# Side-chain swaps in an antibody Fv against an Ensifer DUF982 protein

Target, a DUF982 domain-containing protein from Ensifer: MVESWNKCVIISLPELDGAQIVWTPNKATVLLGENWPAASGVAYFDAVDKCSDAMVGTYPWEQVRVAFIAAIAEAKVTRLR

Starting Fv: VH: EVQLQESGPSLVKPSQTLSLTCSVTGDSLMLVVFSWIRKFPGNKLEYMGYIKLNGYAGYHPSLKSRISITRDTSKNQYYLQLNSVTTEDTATYYCASNVMYVWGAGTTVTVSS VL: DIVLTQSPATLSVTPGDSVSLSCRASQSIRNYLHWYQQKSHESPRLLIKYKSTLLSGIPSRFSGSGSGTDFTLSINSVETEDFGMYFCQQALQALGTFGGGTKLEIK

Folding the sequences together gives this model.
Amino acid sequence: MVESWNKCVIISLPELDGAQIVWTPNKATVLLGENWPAASGVAYFDAVDKCSDAMVGTYPWEQVRVAFIAAIAEAKVTRLR
Amino acid sequence: EVQLQESGPSLVKPSQTLSLTCSVTGDSLMLVVFSWIRKFPGNKLEYMGYIKLNGYAGYHPSLKSRISITRDTSKNQYYLQLNSVTTEDTATYYCASNVMYVWGAGTTVTVSS
Amino acid sequence: DIVLTQSPATLSVTPGDSVSLSCRASQSIRNYLHWYQQKSHESPRLLIKYKSTLLSGIPSRFSGSGSGTDFTLSINSVETEDFGMYFCQQALQALGTFGGGTKLEIK
């Protein structure tokens, strides 16, 4: 079975061409680590932590999606959906 | 199944540069933030700084003028440099990842003439 | 500048006693407080994150409570392996600061 969020998150990042379509904590983690804007606040670190929890446990992936959206807002990343 | 290990000198003279290495082994795929923390002889902990995989580093304001955190992702290694050390920098140094979810064993550094 | 004040500095107890360790923040940190245990010659170990979430593998005699500025780590019926240092850490700001610690020692 392939697990994913019920709804994707679509963002635009300055360092990447094209929209990034995010269905999973795995993809979110890669973007947070490799492609996220420089400034990092509480929502960024919360999203990193919750993504880590999802990878090692049975935490609800929808909670991770919420944390990721908060990090998007904090960093003023363009959210397309 | 992931391990972090600090390495470097156990003794450094005042005014020299302290250089430490954090080596990461095992399954580290989802580890994207690496931090340096130190514990002073009086059992006080200080979060020194962090680095993301993209190379962005953040530093404690009191250390900003003399600290550097870097990485070599091809070796899966993360580095601490602390310039112009004094005896007040004597501490046990730890690396940790992902909001201190995983900690290394620590390495004790004494700054003494 | 968020300062965490832990009290008491030292707590001497007999195994079997129940204890509470206090951490007070200089301003609200909501639920962004973590608790660590560090025994002699060991690395710190995360016990509780976000005020009250117990990590897997941590005994159920540990619990966390509080809100905003006042937080408590409770140990119901202290065991001999519980002696050591306990630190709180705020995670509201990047480079989250630690409290000064409470030493839990045998009476």
């Amino acid at each position: 079975m392939v697990e994913s969020w019920n709804k994707c998150v679509i963002i635009s990042l300055p360092e990447l061409d094209g929209a990034q379509i995010v269905w999973t904590p795995n993809k979110a983690t890669v973007l947070l680590g490799e492609n996220w804007p420089a400034a990092s606040g509480v929502a960024y670190f919360d999203a990193v932590d919750k993504c880590s929890d999802a990878m090692v446990g049975t935490y609800p992936w929808e909670q991770v999606r919420v944390a990721f959206i908060a990090a998007i807002a904090e960093a003023k990343v363009t959210r397309l959906r | 199944e992931v391990q972090l290990q600090e390495s470097g000198p156990s003794l450094v003279k005042p005014s020299q540069t302290l250089s430490l290495t954090c080596s990461v082994t095992g399954d580290s795929l989802m580890l994207v933030v690496f931090s340096w923390i130190r514990k002073f002889p009086g059992n006080k902990l200080e979060y020194m700084g962090y680095i993301k995989l993209n190379g962005y580093a953040g530093y404690h304001p009191s250390l900003k003028s003399r600290i550097s955190i870097t990485r070599d992702t091809s070796k899966n290694q993360y580095y601490l440099q602390l310039n112009s050390v004094t005896t007040e920098d004597t501490a046990t140094y730890y690396c940790a990842s992902n909001v201190m979810y995983v900690w290394g064993a620590g390495t004790t550094v004494t700054v003494s003439s | 500048d968020i300062v965490l004040t832990q009290s008491p500095a030292t707590l001497s107890v007999t195994p079997g006693d129940s204890v509470s360790l206090s951490c007070r923040a200089s301003q609200s940190i909501r639920n962004y407080l973590h608790w660590y245990q560090q025994k002699s010659h060991e690395s710190p170990r995360l016990l509780i994150k976000y005020k009250s979430t117990l990590l897997s593998g941590i005994p159920s005699r540990f619990s966390g409570s509080g809100s905003g500025t006042d937080f408590t780590l409770s140990i119901n019926s202290v065991e001999t392996e519980d002696f050591g240092m306990y630190f709180c850490q705020q995670a509201l700001q990047a480079l989250g600061t630690f409290g000064g610690g409470t030493k839990l020692e045998i009476k």

The site comprised two helical stretches of the target, Thr29 to Glu34 and Val42 to Met55, the loop between them, and nearby Glu15. It offered the hydrophobic side chains of Val42, Tyr44, Phe45 and Val48, along with the acidic Asp46, Asp49 and Asp53.

Nothing was measured at the bench: all structures and effects on binding were computed. HC and LC mark the antibody's heavy and light chains, and numbering is sequential along each chain. Each step was built on and compared with the parent, the best design up to that point.

1. In the LC Lys49His and LC Tyr50Ser variant, the predicted hold on the target was far weaker. In the parent, Lys49 formed salt bridges with target Asp49 and Asp53, and Tyr50 hydrogen-bonded to target Asp46 and Asp49. The variant could not be placed reliably, but a mostly neutral histidine and a short serine probably served this acidic patch poorly.

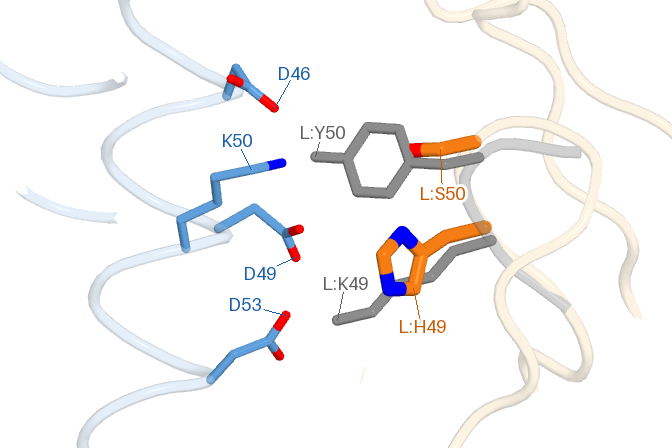
LC Tyr50Ser and Lys49His overlaid on the parent's pose near target Asp46, Asp49 and Asp53, with old side chains gray, new ones orange and target residues blue. Here and below, any dashes link polar atoms that lie close in one sampled model; the description keeps to bonds found in a majority of the models.

2. Judged against the parent, HC Asn54Ile with HC Val99Leu conferred diminished predicted binding. Asn54 had made a backbone hydrogen bond with target Gly33 and lain against target Glu34, while Val99 had met target Asp49. The variant's position was uncertain, so contacts could not show which swap mattered.

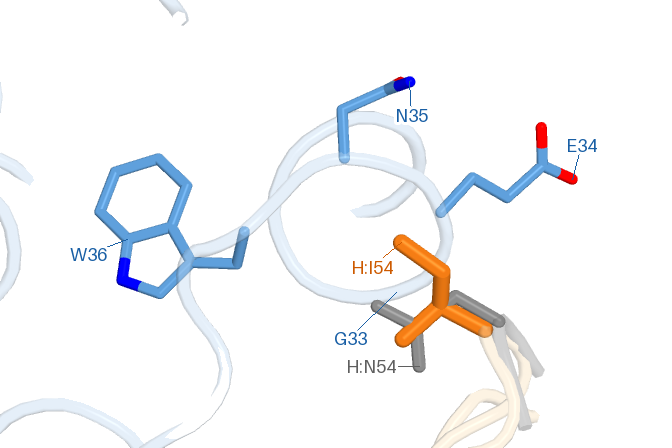
HC Asn54Ile beside target Gly33 to Trp36.

3. With HC Leu53Glu, HC Asn98Asp and LC Tyr32Phe engineered in, the target was expected to find the Fv a much looser partner. Leu53 had rested on target Glu34 and Tyr32 on target Val42, and Asn98 had hydrogen-bonded to target Ser52. No dependable structure emerged, though repulsion between the new carboxylates and an acidic surface was a plausible cause.

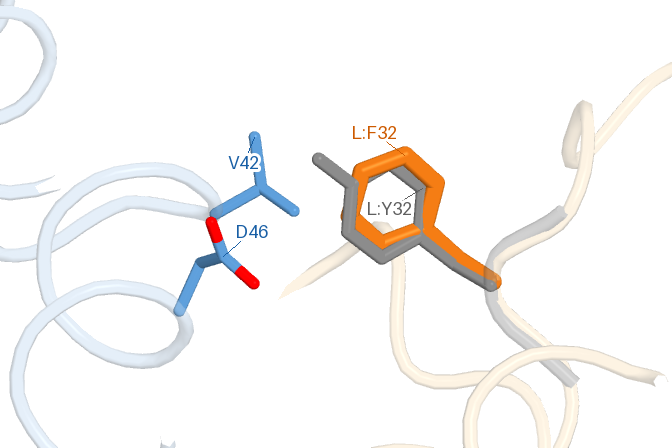
LC Tyr32Phe overlaid on the parent's pose, with target Val42 and Asp46.

4. Relative to the parent, HC Tyr50Gly with HC Tyr101Arg was predicted to disfavor complex formation. Tyr50 had leaned on target Phe45, and Tyr101 had only grazed target Asp53 and Val56. The new arrangement was unresolved. Removing a ring from beside target Phe45 may have cost more than an arginine near the acidic patch could return.

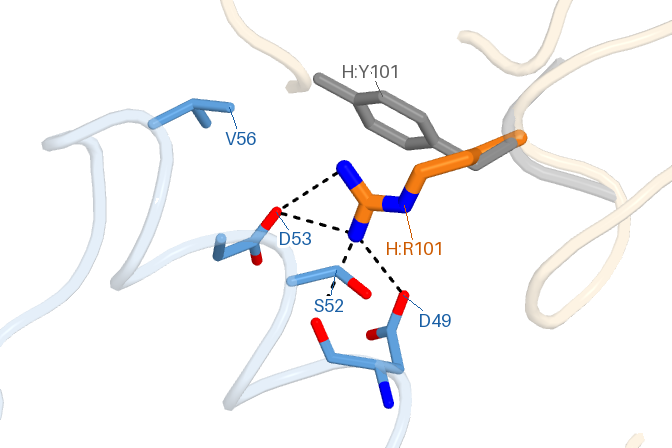
HC Tyr101Arg with target Asp49, Ser52, Asp53 and Val56.

5. In the model, HC Leu53Thr with LC Lys49Arg appeared to leave the Fv about as good at binding as the parent, which was retained. Thr53 exchanged leucine's contact with target Glu34 for a hydrogen bond to the target Gly33 backbone. Arg49 preserved the positive charge and the salt bridges to target Asp49 and Asp53.

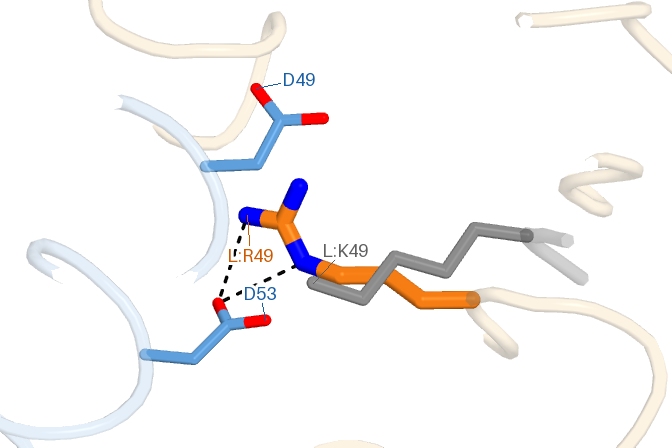
LC Lys49Arg with target Asp49 and Asp53.

6. In the variant carrying HC Tyr50Glu, HC Tyr56Ile and LC Lys49Arg, the computed hold was far weaker. Tyr50 had contacted target Phe45 and Tyr56 target Ala38, and the variant gave no trustworthy geometry. Because Arg49 had been tolerated in step 5, suspicion fell on the HC swaps, especially a charge beside the target's phenyl ring.

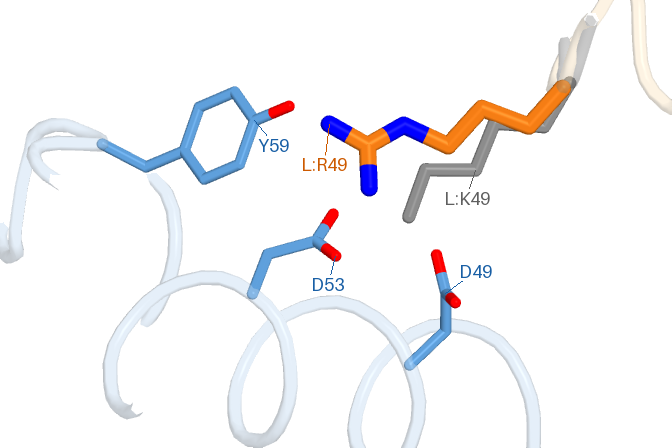
LC Lys49Arg overlaid on the parent's pose, with target Asp49, Asp53 and Tyr59.

7. Compared with the parent, HC Met30Ser with HC Tyr56Phe conferred little change in predicted binding, and neither was kept. Ser30 still reached target Met55, but both it and HC Val32 lost touch with target Thr29. Phe56 sat against target Ala38 as tyrosine had, suggesting that the hydroxyl was dispensable.

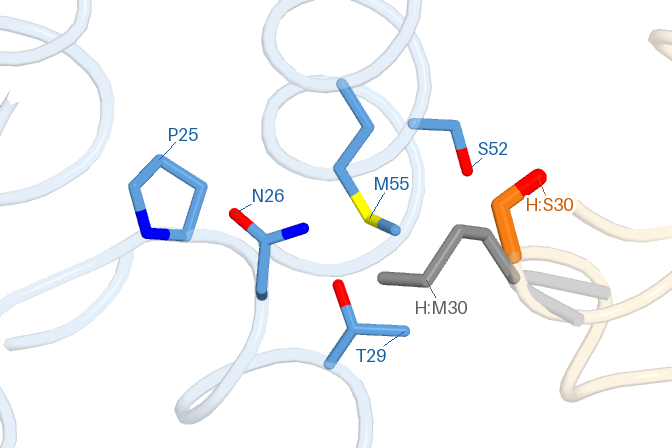
HC Met30Ser with target Asn26, Thr29, Ser52 and Met55.

8. Once HC Asn98Ala and LC Thr53Gln were introduced, the Fv was predicted to be a looser partner. Asn98 had touched target Val48 and hydrogen-bonded to target Ser52, whereas LC Thr53 had no lasting contact. Shortening Asn98 was the more obvious explanation, but the variant's placement was too doubtful to confirm it.

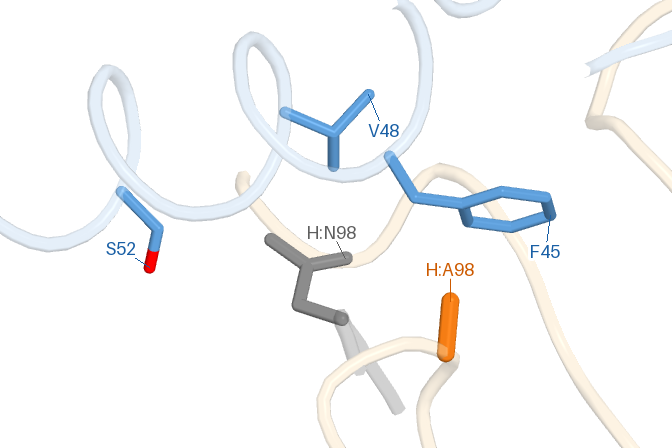
HC Asn98Ala with target Phe45, Val48 and Ser52.

9. Relative to the parent, HC Tyr50Phe with HC Tyr56Ser seemed to leave modelled complex formation about the same, so the parent stood. Phe50 kept a ring against target Phe45, and Ser56 still met target Ala38. Position 56 apparently did not need an aromatic side chain.

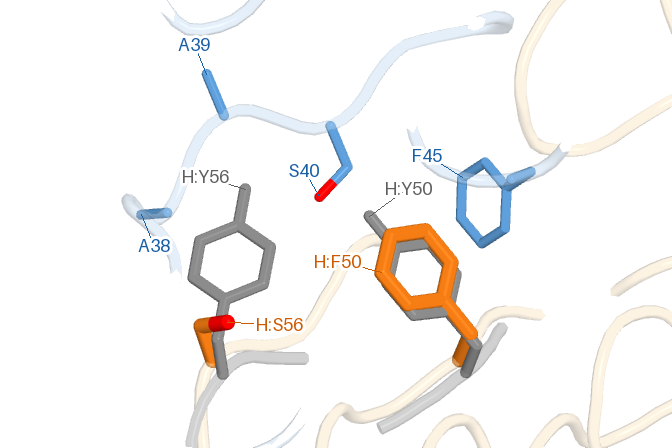
HC Tyr50Phe and Tyr56Ser with target Ala38, Ala39, Ser40 and Phe45.

10. In the model, LC Asn31Ile with LC Gly96Trp appeared to leave the Fv better at binding, and this variant became the parent. Neither position had engaged the target steadily before. Ile31 still did not, but Trp96 settled against target Phe45, while HC Val99 lost its contact with target Asp49. Covering the phenyl ring with a broad indole was the likely benefit, although the swaps were not tested separately.

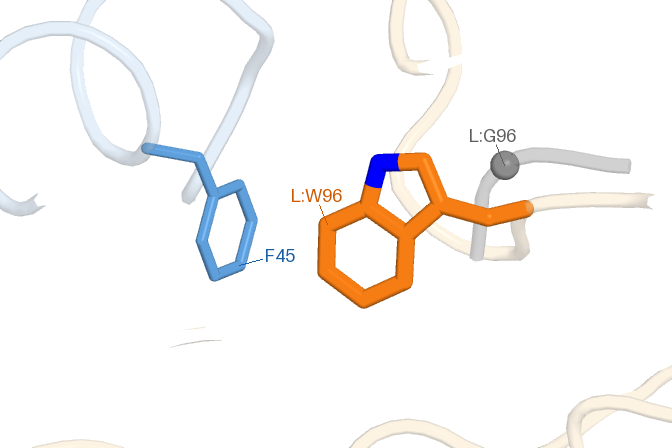
LC Gly96Trp with target Phe45.

11. In the HC Tyr50Phe and HC Leu53Ile variant, the predicted hold was essentially unchanged, and the parent stayed. Phe50 again maintained the contact with target Phe45. Ile53, similar to leucine in size and hydrophobicity, lay against target Gly33 as well as Glu34.

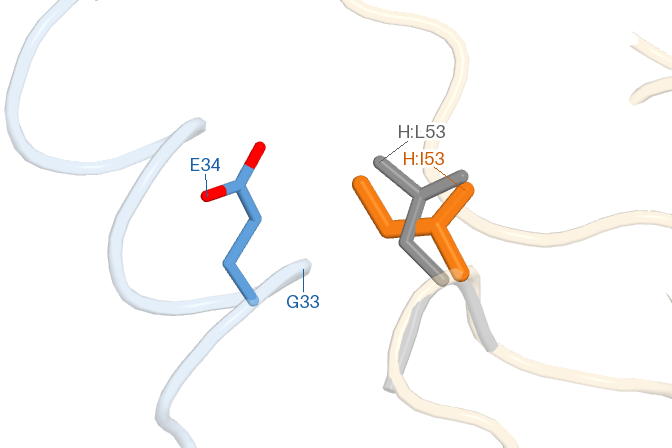
HC Leu53Ile with target Gly33 and Glu34.

12. Judged against the parent, HC Met30Thr, HC Tyr56Asn and LC Leu95Pro conferred improved predicted binding, and all were carried forward. Met30 had spread across target Asn26, Thr29, Val30 and Met55; Thr30 kept the Met55 contact and hydrogen-bonded to target Ser52. Asn56 stayed on target Ala38, and LC position 95 had no regular contact before or after. Among other shifts, HC Leu53 gained a backbone hydrogen bond with target Gly33, HC Val33 reached target Tyr44, and HC Asn98 lost its bond to target Ser52. No single swap could be credited.

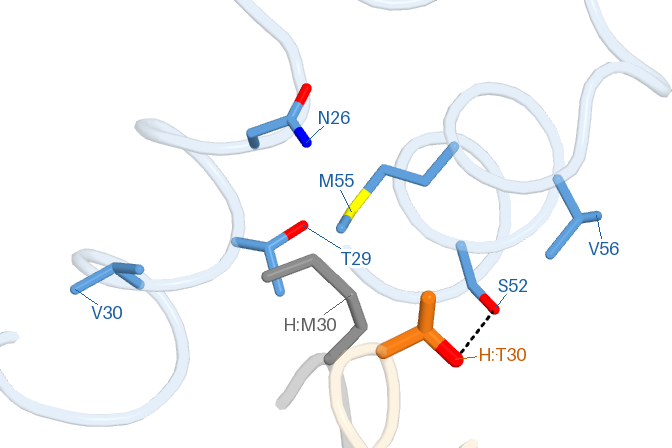
HC Met30Thr with target Asn26, Thr29, Val30, Ser52 and Met55.

13. With HC Leu53Phe and LC Tyr32Leu built in, the target was expected to find the Fv a far looser partner. Phe53 lay against target Gly33 and Glu34 but lacked leucine's backbone hydrogen bond, and Leu32 only brushed target Val42, where tyrosine had made firm contact. The bond to target Ser52 also passed from HC Thr30 back to HC Asn98. Extra bulk at HC 53, shorter reach at LC 32, or both may have been responsible.

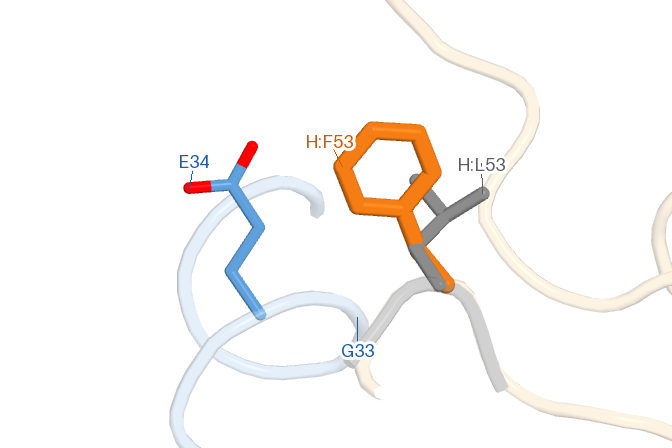
HC Leu53Phe with target Gly33 and Glu34.

14. Relative to the parent, HC Met100Leu with LC Ala94Leu was predicted to favor complex formation, and both swaps entered the parent. HC position 100 had no persistent contact with either side chain, and Leu94 merely skimmed target Ser40 and Phae45, which the parent's alanine had not steadily touched. HC Val99 gained contact with target Phae45 as HC Tyr50 lost it, and LC Tyr50 lost its bond to target Asp46. These contacts did not clearly explain the gain.

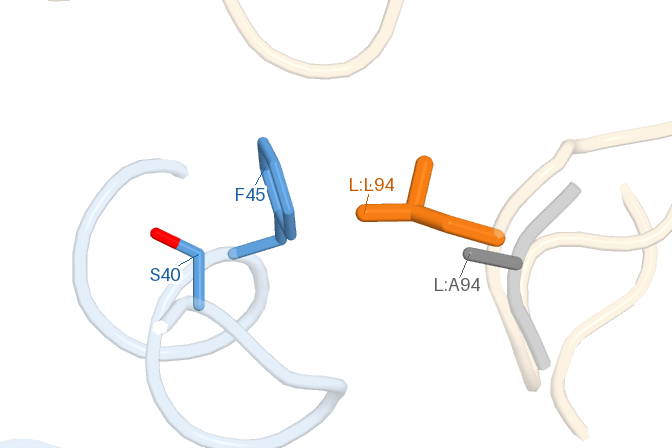
LC Ala94Leu with target Ser40 and Phe45.

15. As modelled, HC Asn54His with HC Asn56Val appeared to leave the Fv worse at binding. His54 kept asparagine's contacts and added hydrogen bonds to the backbone of target Gly33 and Trp36, while Val56 remained on target Ala38. The contacts gave no reason for the decline.

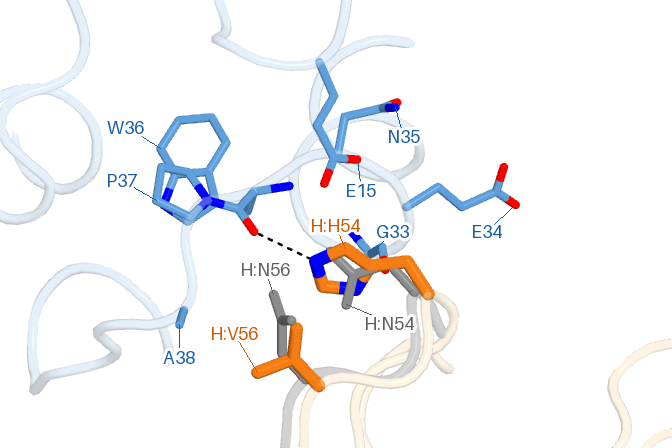
HC Asn54His and Asn56Val with target Glu15 and Gly33 to Ala38.

16. In the HC Val33Ala and LC Tyr32Arg variant, the computed hold was far weaker. Ala33 still touched target Phe45 but no longer reached target Tyr44. Arg32 traded tyrosine's contact with target Val42 for a salt bridge to target Asp46. That bridge and some gains elsewhere, including HC Tyr50 returning to target Phe45, apparently could not make up for the lost hydrophobic contact.

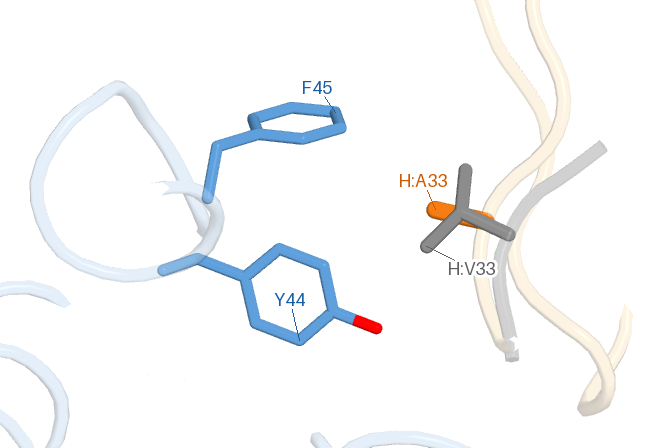
HC Val33Ala with target Tyr44 and Phe45.

17. Set against the parent, HC Lys52Ile with HC Asn98Gly conferred diminished predicted binding. Lys52 had hydrogen-bonded to target Ser40 and the target Pro37 backbone, whereas Ile52 only rested on target Gly33 and Tyr44. Gly98 gave up the contact with target Val48, and HC Leu53 lost its grip on target Gly33 and Glu34. Removing the amine that engaged the target loop plausibly contributed.

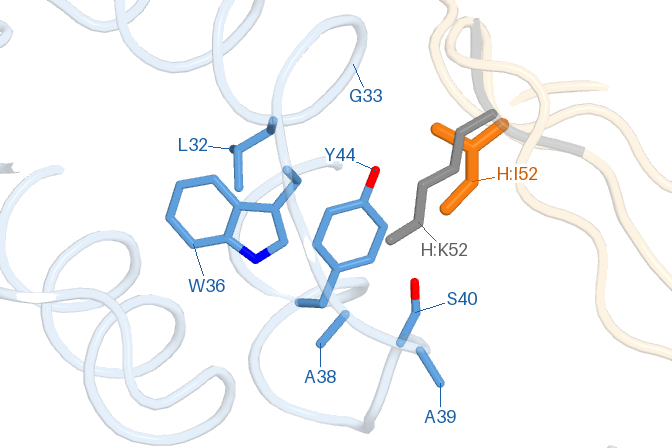
HC Lys52Ile with target Gly33, Ala38, Ser40 and Tyr44.

18. With HC Asn54Thr and LC Leu94Val engineered in, the Fv was predicted to be a looser partner. Thr54 reproduced asparagine's contacts, but neighboring HC Leu53 lost its backbone bond with target Gly33. Val94 lacked leucine's light touch on target Ser40 and Phe45. Either small loss might have mattered.

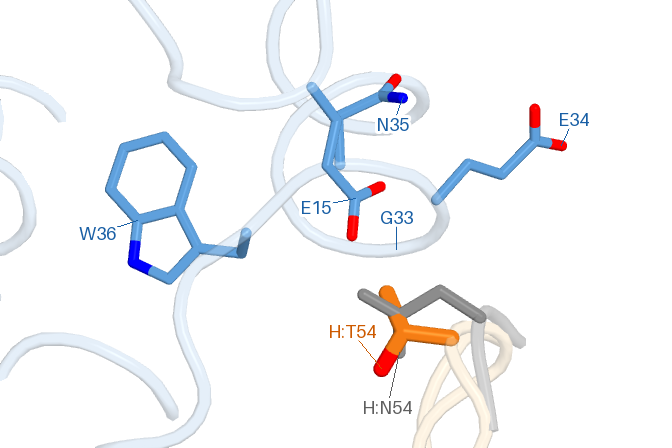
HC Asn54Thr with target Glu15 and Gly33 to Trp36.

The best design was the step 14 variant, predicted to bind far better than the start and with a confidently modelled interface. It carried HC Met30Thr, Tyr56Asn and Met100Leu, and LC Asn31Ile, Ala94Leu, Leu95Pro and Gly96Trp.

Final Fv: VH: EVQLQESGPSLVKPSQTLSLTCSVTGDSLTLVVFSWIRKFPGNKLEYMGYIKLNGNAGYHPSLKSRISITRDTSKNQYYLQLNSVTTEDTATYYCASNVLYVWGAGTTVTVSS VL: DIVLTQSPATLSVTPGDSVSLSCRASQSIRIYLHWYQQKSHESPRLLIKYKSTLLSGIPSRFSGSGSGTDFTLSINSVETEDFGMYFCQQALQLPWTFGGGTKLEIK

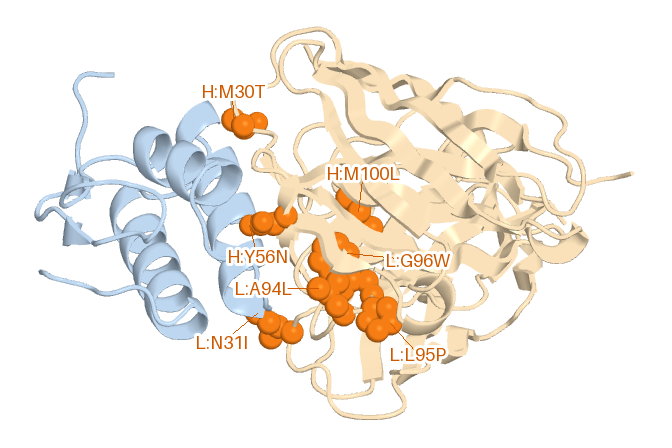
The whole final complex, with the target pale blue, the Fv pale orange and side chains that differ from the start as orange spheres.

The predictions favored hydrophobic cover over target Val42, Tyr44, Phe45 and Val48. LC Trp96, HC Val33 and HC Val99 gathered around target Phe45, LC Tyr32 covered target Val42, and HC Val32 and Asn98 met target Val48. Around this patch they favored specific polar partners: a positive side chain at LC 49 for target Asp49 and Asp53, a long hydrogen-bond donor such as HC Lys52 for the loop, and a small hydroxyl-bearing residue, HC Thr30, for target Ser52. HC Leu53 and Asn54 paired their backbones with target Gly33. HC 50 accepted tyrosine or phenylalanine, HC 53 threonine or isoleucine, and HC 56 aromatic or small polar residues.

The predictions disfavored variants that added acidic residues, removed the charge at LC 49 or the ring at HC 50, shortened HC Val33, or replaced HC Lys52, HC Asn54, HC Asn98 or LC Tyr32. Because swaps always came in groups, each of these preferences remained an inference. An extra hydrogen bond or salt bridge was no guarantee of better predicted binding, particularly when hydrophobic contact was given up for it.